# Side-chain preferences of a helical minibinder at a LytTR-type domain

A protein surface that mixes carboxylates with exposed nonpolar side chains poses two chemical problems at once. Its charged groups give up water reluctantly and need polar partners when covered, while its hydrophobic groups need neighbours of a matching shape. The site considered here, on an HTH LytTR-type domain-containing protein from Leuconostoc, is such a surface, built mostly from strands and loops. An 87-residue minibinder lays two helices across it.

Target sequence: MKIVFQISTEVPDEQPMVIVRAKENSLETQRLMAYIRQYQSETANLVTVKAEDEIIVLKVETIILLDVVDDELLIYTTERLVCTKERLVHFCQRLKNQHFVQISKHAVININHLQSLSESFAGNMTAHLTQDNQSVVSRRYVKDLIARLSV

Starting binder sequence: SLARRLRRLLKLQEIAYRRAIRQTRRAVRDFAEDVRIYIRNREIMTEREFRRKYRLFLQFLRDIVRQYIKSVREFIRNVEQAIRDHQ

Co-folded model of the target and the binder:
């Protein structure tokens, strides 16, 4: 595979272009395109969060779980826990990310961090997430979560 | 400052405790309803089904404790790091 870097003034700032040229759209080429799209998704998605005395920049890919406790939004990430006054609905609207699925009145998970679902009390399920995080999927939301996972 | 950072860490730990309490209250309330159903109507809930619900209830309580202990460990680590960073 030949890889070429070129400087071009026609490309918008901080938006490089990737062109894959091949004789056919083989399975190997399709896998390469999928890998490139994953890279772009991981590096392009930032969100800011206002904490008490600072503005924190988070990579959306690192967000595992959002949970509301009292009037605080808890944002669990692979790097740190962040707490903010922003309402869950408003934060999720700013994210505009299809991987964030509501699992209860007060909790949203990033399904890219979902490792397994297991039965829990009272018809609920437990979502097991990366870094030994977990959260309750309320029975009312179980169907929606499973539909999003295509199970 | 160190004090400001420690206040933030303490706030996060206090919220983790309240989250654990919320989850426990919900689980106990729901299991208490299962107990009432079993006492009143064993056609709706058999002994086998009640024992299954009891096992799930206990597992959930163990999960809450585990998650809370994890939050305490993270709190301790973050306090130690804050002290190191201040020196």
């Amino acid at each position: 595979m030949k890889i070429v870097f070129q400087i071009s003034t026609e490309v918008p700032d901080e938006q490089p272009m990737v062109i894959v040229r091949a004789k056919e759209n083989s399975l190997e080429t399709q896998r390469l395109m999928a890998y490139i799209r994953q890279y772009q998704s991981e590096t392009a998605n930032l969100v800011t969060v206002k904490a008490e005395d600072e503005i924190i920049v988070l990579k959306v890919e690192t967000i595992i779980l959002l949970d509301v406790v009292d009037d605080e939004l808890l944002i669990y990430t692979t790097e740190r826990l962040v707490c903010t006054k922003e309402r869950l609905v408003h934060f999720c609207q700013r994210l505009k990310n299809q991987h964030f699925v509501q699992i209860s009145k007060h909790a949203v998970i990033n399904i890219n961090h979902l490792q397994s679902l297991s039965e829990s009390f009272a018809g609920n399920m437990t979502a097991h997430l990366t870094q030994d995080n977990q959260s309750v999927v309320s029975r009312r939301y179980v169907k929606d979560l499973i539909a999003r996972l295509s199970v | 400052s160190l004090a400001r950072r420690l206040r933030r860490l303490l706030k996060l730990q206090e919220i983790a405790y309240r989250r654990a309490i919320r989850q426990t209250r919900r689980a106990v309330r729901d299991f208490a309803e299962d107990v009432r159903i079993y006492i009143r109507n064993r056609e709706i809930m058999t002994e086998r089904e009640f024992r299954r619900k009891y096992r799930l209830f206990l597992q959930f309580l163990r999960d809450i404790v585990r998650q809370y202990i994890k939050s305490v460990r993270e709190f301790i680590r973050n306090v130690e790091q804050a002290i190191r960073d201040h020196q």

In the starting design, binder helix 1 runs from the target's acidic E52, D53 and E54, over a nonpolar patch at V69, L74, L81 and C83, and past D67 and H106 to F121. Helix 2 returns along the target's E119 to F121 and Q131 to V136.

All structures and effects on binding described here come from a predictive model's assessment of the interface, and none is measured. Each candidate is compared with its parent, the best design up to that point. Changes always refer to binder residues.

## The acidic edge and the Q131 loop

The first candidate carries R8H, and its predicted affinity is about the same as the parent's. Binder R8, early in helix 1, forms salt bridges with the target's D53 and E54, whereas the shorter, mostly neutral histidine finds no lasting partner. Binder Q67 also loses its packing against target Q134. The bridges appear to be worth little, perhaps because water competes well for charges at the edge of an interface. R8 is retained.

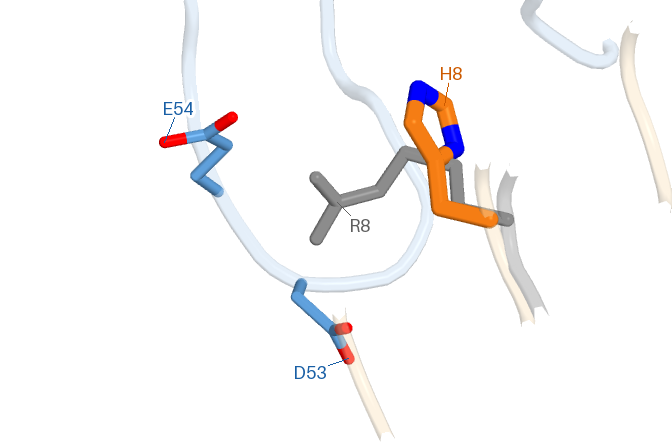
The R8H change beside target D53 and E54, with the old side chain in gray, the new one in orange and the target's residues in blue. These views use one predicted model apiece and draw its polar contacts as dashes; a bond that most other predictions lack is treated as absent in the text.

K70Q, in helix 2, gives a predicted loss. The parent's lysine donates a hydrogen bond to the backbone of target Q131, in a loop. Glutamine could in principle do the same, but the candidate cannot be placed on the target with confidence, so there are no new contacts from which to explain the loss. The parent stands.

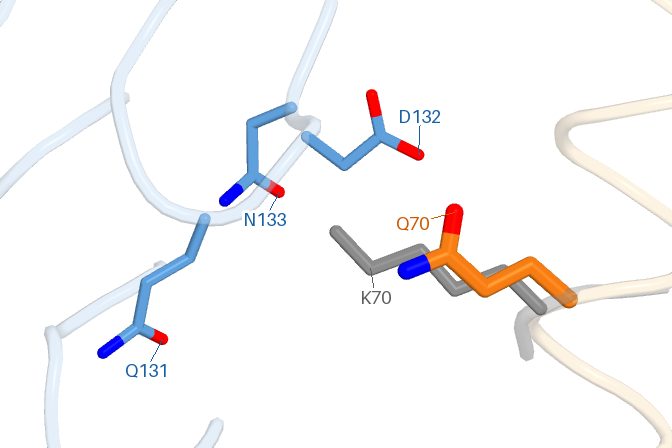
The K70Q change with target Q131, D132 and N133.

With R4H, predicted affinity is essentially unchanged. Binder R4, in the first turn of helix 1, lies against target D53 and forms a salt bridge with it. Histidine offers the same aspartate a hydrogen bond instead. Either that bond is an adequate substitute or the position contributes little, and the change is not carried forward.

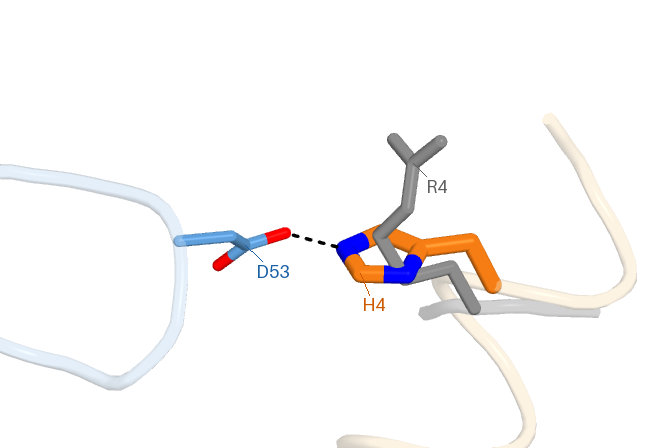
The R4H change next to target D53.

K70R is expected to hurt binding. Arginine preserves the positive charge of the lysine that bonds to the backbone of target Q131, but presents it on a broader, flat group, and again no reliable bound arrangement emerges. Charge alone therefore seems insufficient at this position, although the structural cause remains unclear. The parent keeps K70.

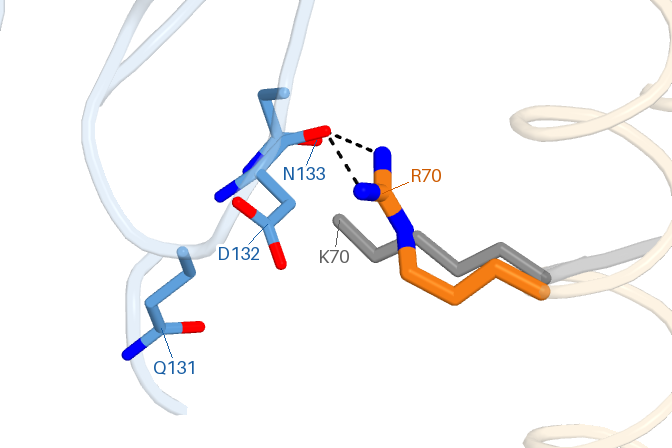
The K70R change with target Q131, D132 and N133.

## The H106 region and the nonpolar surfaces on either side

R26E, midway along helix 1, produces a large predicted gain. The arginine forms a hydrogen bond with target S138, whereas the glutamate bonds to target H106. Further contacts appear along the helix: binder D30 bonds to target N124, binder F31 settles against target F121, and binder D34 bonds to the backbone of target A122.

A plausible reading is electrostatic. Although much of the site is acidic, this region holds the target's H106 and R139, and the binder's own R22 lies one turn away. A carboxylate may suit these surroundings better than another cation and let the next turns of the helix sit closer. This candidate becomes the parent.

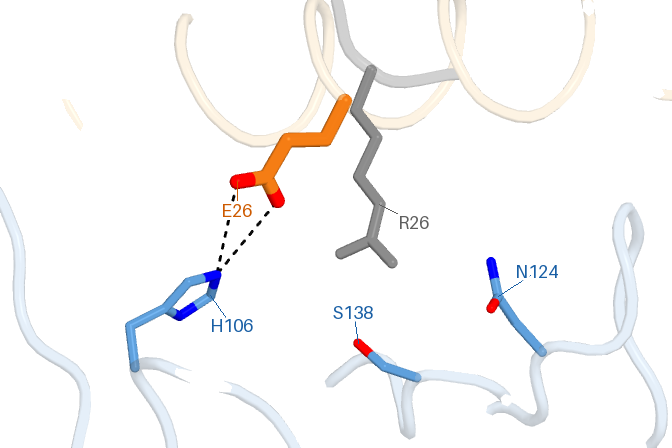
The R26E change among target H106, N124 and S138.

Predicted affinity increases with I15L. Isoleucine at this helix 1 position rests on the target's V69, E72 and L74, while leucine touches E72, L74 and C83. Binder K11 and L12 also gain packing against target C83. Because the two side chains are isomers, the benefit probably comes from shape: leucine branches farther from the backbone, which may fit the patch better and is generally more favourable in a helix. L15 joins E26 in the parent.

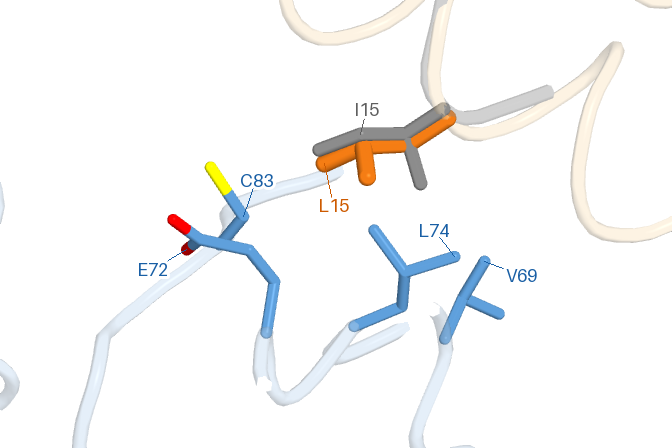
The I15L change with target V69, E72, L74 and C83.

L56Y, in helix 2, leaves predicted affinity about where it was. The parent's leucine contacts target S120, and the larger tyrosine spreads over E119, S120 and F121. The wider coverage brings no evident advantage, possibly because the cost of confining a larger, partly polar side chain offsets it. L56 stays.

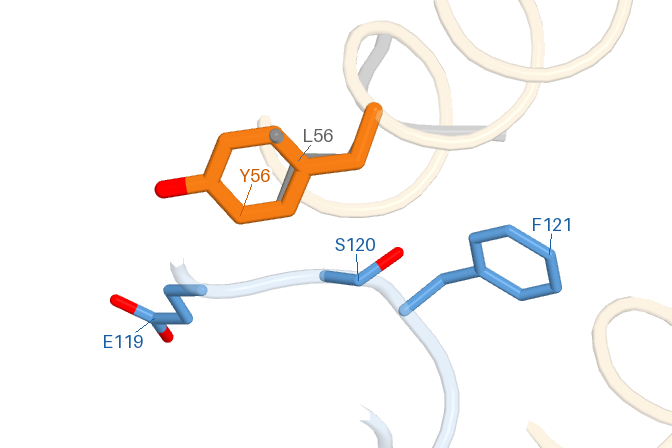
The L56Y change beside target E119, S120 and F121.

The next candidate, E26Q, shows a large predicted loss. Glutamine is nearly the size of glutamate but uncharged, and it gives up the hydrogen bond to target H106 and only grazes F121. Binder R19 loses contact with target Y76, binder F31 leaves target F121, and the salt bridge between binder E33 and target R139 disappears. New packing by binder K11 and L56 does not compensate. The comparison suggests that the benefit of R26E comes from the carboxylate itself, beyond the mere removal of arginine, and E26 is kept.

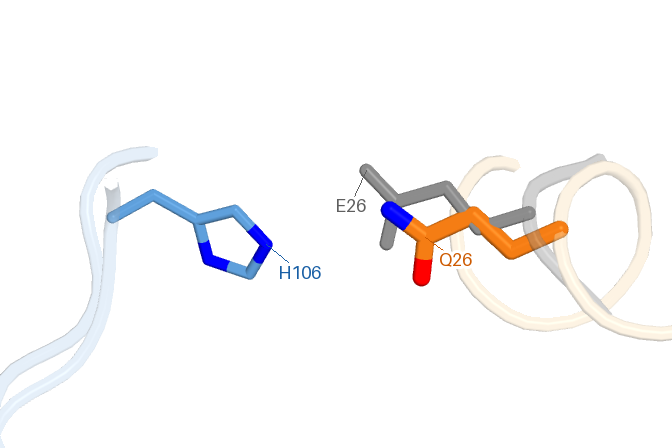
The E26Q change next to target H106.

## The central strands and their flanking contacts

When R19L and A27I are made together in helix 1, predicted affinity decreases sharply. In the parent, R19 lies across the target's D67, V69 and Y76 and forms a salt bridge with D67, while the small A27 sits against target F121. The candidate yields no trustworthy model of the complex. Leucine cannot supply the salt bridge, and isoleucine may crowd the aromatic ring, but the loss cannot be assigned to either change alone. Neither is adopted.

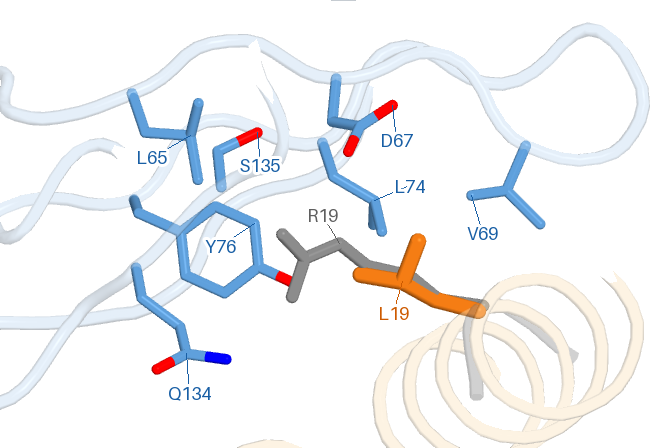
The R19L change with target L65, D67, V69, L74, Y76, Q134 and S135.

Pairing L15F in helix 1 with R66P in helix 2 is expected to hurt binding greatly. Phenylalanine keeps the leucine's contacts with target E72, L74 and C83 and adds V69. Proline removes the arginine's salt bridge with target D132 and makes no persistent contact of its own. Binder E26 and D30 lose their hydrogen bonds to target H106 and N124, and binder K11 comes away from target C83. Proline lacks the backbone hydrogen that a helix needs, making it a reasonable suspect, although the bulk of phenylalanine may also contribute. The parent is retained.

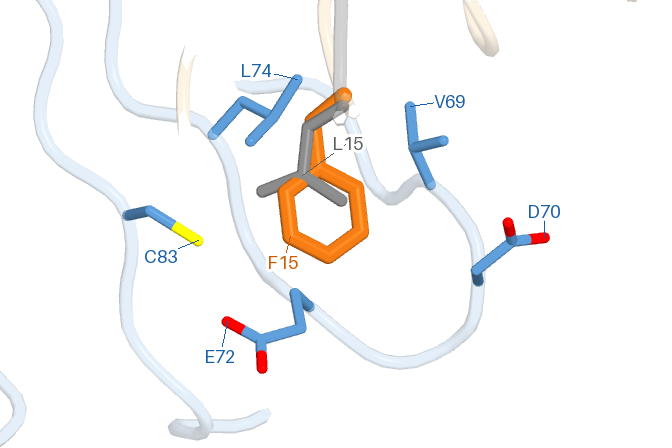
The L15F change among target V69, D70, E72, L74 and C83.

K70N has no appreciable effect on predicted affinity. Asparagine gives up the lysine's bond to the backbone of target Q131 and merely brushes D132. That bond is thus apparently dispensable in this parent, and the contacts do not explain why glutamine and arginine fare worse in the starting design. The bond from binder E26 to target H106 is also absent, which suggests that the value of E26 extends beyond that particular contact. K70 remains.

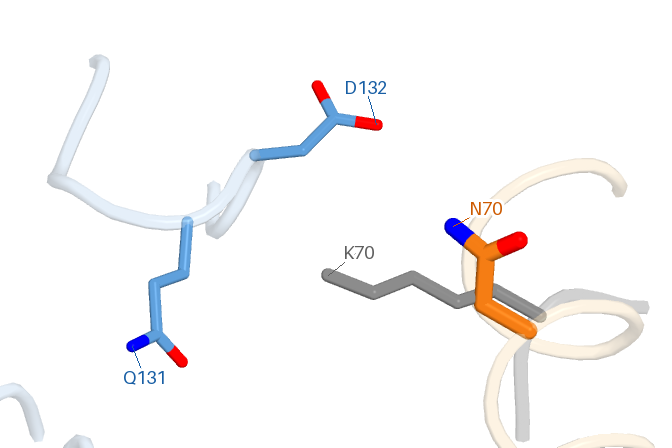
The K70N change beside target Q131 and D132.

A candidate combining R8N and K53N is predicted to bind about as well as the parent. In helix 1, N8 abandons the salt bridges to target D53 and E54 and has only a glancing contact with E52. In helix 2, N53 loses the lysine's salt bridge to target E119 but still lies against F121. The pairing of binder E33 with target R139 is lost too. Unless the changes offset one another, these ion pairs seem to add little. Neither change is carried forward.

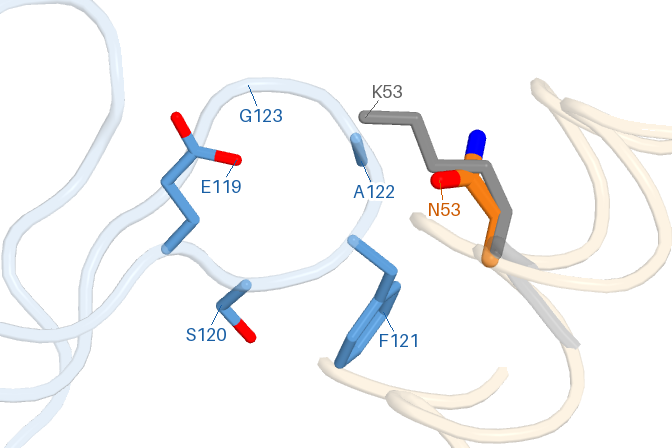
The K53N change with target E119, S120, F121, A122 and G123.

R19M brings a large predicted loss. Methionine covers the same target residues as arginine, namely D67, V69 and Y76, but cannot form the salt bridge with D67. Farther along helix 1, binder E26, D30 and F31 lose their respective contacts with target H106, N124 and F121, although binder L56 gains some packing. Since the local packing survives, the charged head of R19 is probably what matters. Covering a central aspartate without a counter-charge should cost more than leaving a peripheral one in water. The parent keeps R19.

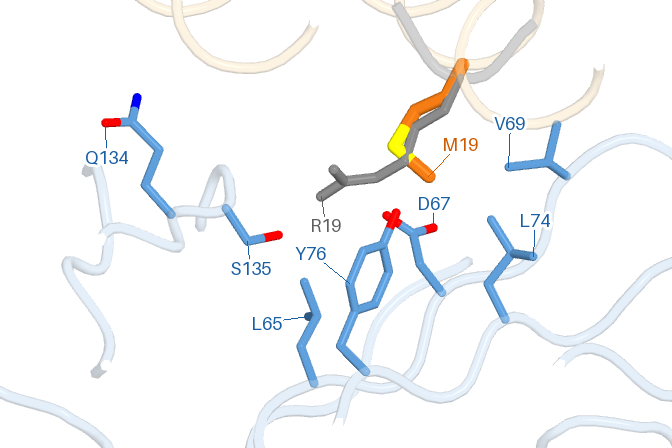
The R19M change with target L65, D67, V69, L74, Y76, Q134 and S135.

With R22S and E26Y, on successive turns of helix 1, predicted affinity decreases steeply. Binder R22 forms a salt bridge with target D67, bonds to the backbone of V68 and leans on H106, and the short serine maintains none of this. Tyrosine at position 26 exchanges the bond to target H106 for packing against F121. Binder R19, D30 and F31 also lose contacts. The pair appears to dismantle a polar network around target D67 and H106, though the share due to each change is unresolved. Both are set aside.

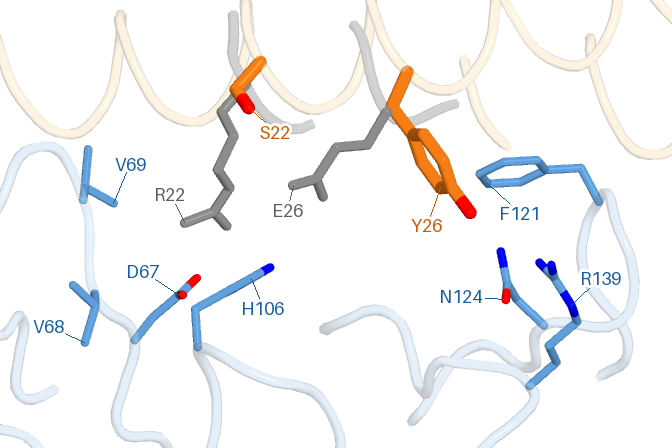
The R22S and E26Y changes with target D67, V68, V69, H106, F121, N124 and R139.

## The two ends of helix 1

R4E makes little difference to predicted affinity. It replaces the salt bridge and packing against target D53 with a carboxylate close to that same aspartate. Like charges should repel, but a mobile side chain near the end of a helix is probably well screened by water. Together with R4H, this marks the position as tolerant. R4 stays in the parent.

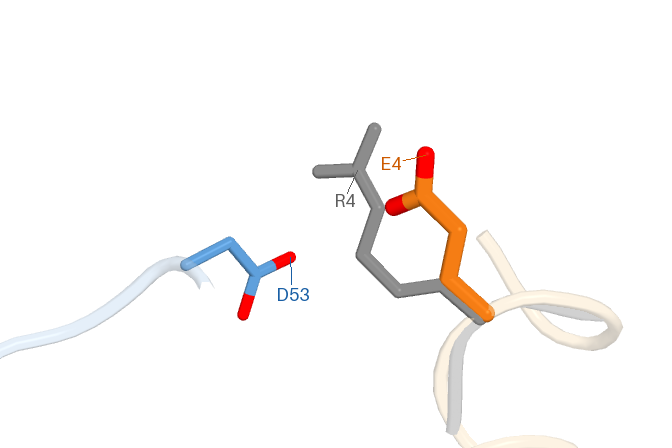
The R4E change next to target D53.

D34V in helix 1, combined with K53Q in helix 2, is expected to help binding. Valine keeps the aspartate's packing against target A122 but gives up its hydrogen bond to that residue's backbone. Glutamine loses the lysine's salt bridge to target E119, remains against F121 and makes its own bond to the A122 backbone. Binder L56 gains contact with target E119 and F121. Uncharged side chains may be cheaper to bury beside the nonpolar F121 and A122, but neither change is tested alone, so the credit belongs to the pair. Both enter the parent.

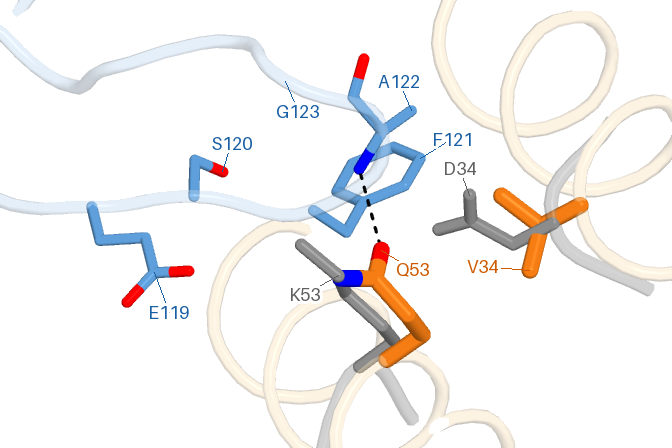
The K53Q and D34V changes around target E119, S120, F121, A122 and G123.

L12V, in helix 1, results in a predicted loss. Leucine rests on the target's L81 and C83, and valine touches these and V82 as well. Binder R8, Q67 and E74 gain contacts, while binder E26 loses its bond to target H106. The contacts alone do not account for the result. A shorter side chain that branches next to the backbone may fill the space less well or weaken the helix. L12 is retained.

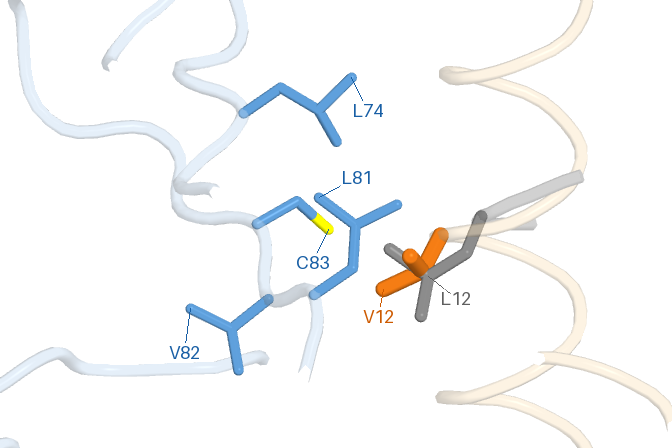
The L12V change with target L74, L81, V82 and C83.

## The interface as a whole

The best design of the series carries I15L, R26E, D34V and K53Q. It shows a large predicted gain over the starting design, and its interface is modelled with confidence.

Final binder sequence: SLARRLRRLLKLQELAYRRAIRQTREAVRDFAEVVRIYIRNREIMTEREFRRQYRLFLQFLRDIVRQYIKSVREFIRNVEQAIRDHQ

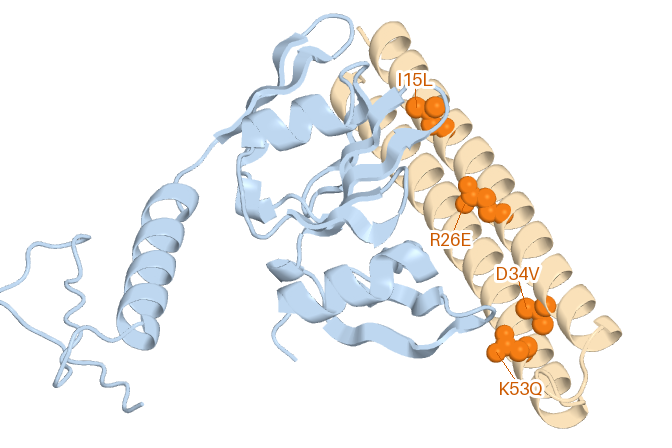
The whole final complex, with the target in pale blue, the binder in pale orange and the side chains that differ from the start as orange spheres.

The predictions favour a binder whose charges match the centre of the site locally. The clearest preferences are arginine at binder position 19, paired with target D67, and glutamate at position 26, near target H106. Binder R22 engages both of these target residues and is probably worth preserving, although it is changed only as part of a pair.

On either side of this polar centre, the predictions favour well-fitted, uncharged side chains. Leucines at binder positions 12 and 15 suit the target's patch of V69, L74, L81 and C83. Valine at 34 together with glutamine at 53 suits the target's F121 and A122, where binder A27, F31, L56, F57 and F60 also gather around the aromatic ring. The peripheral salt bridges from binder positions 4 and 8 appear optional, and position 70 accepts lysine or asparagine, while glutamine and arginine are disfavoured in the starting design.

The predictions argue against removing the charge at binder position 19 or 26, and against valine at 12 or isoleucine at 15. Proline within helix 2 and added bulk at 15 or 27 also warrant caution, though that evidence comes only from paired changes. Touching more of the target does not by itself raise predicted affinity, which seems to depend more on each side chain having the charge and shape that its immediate surroundings call for.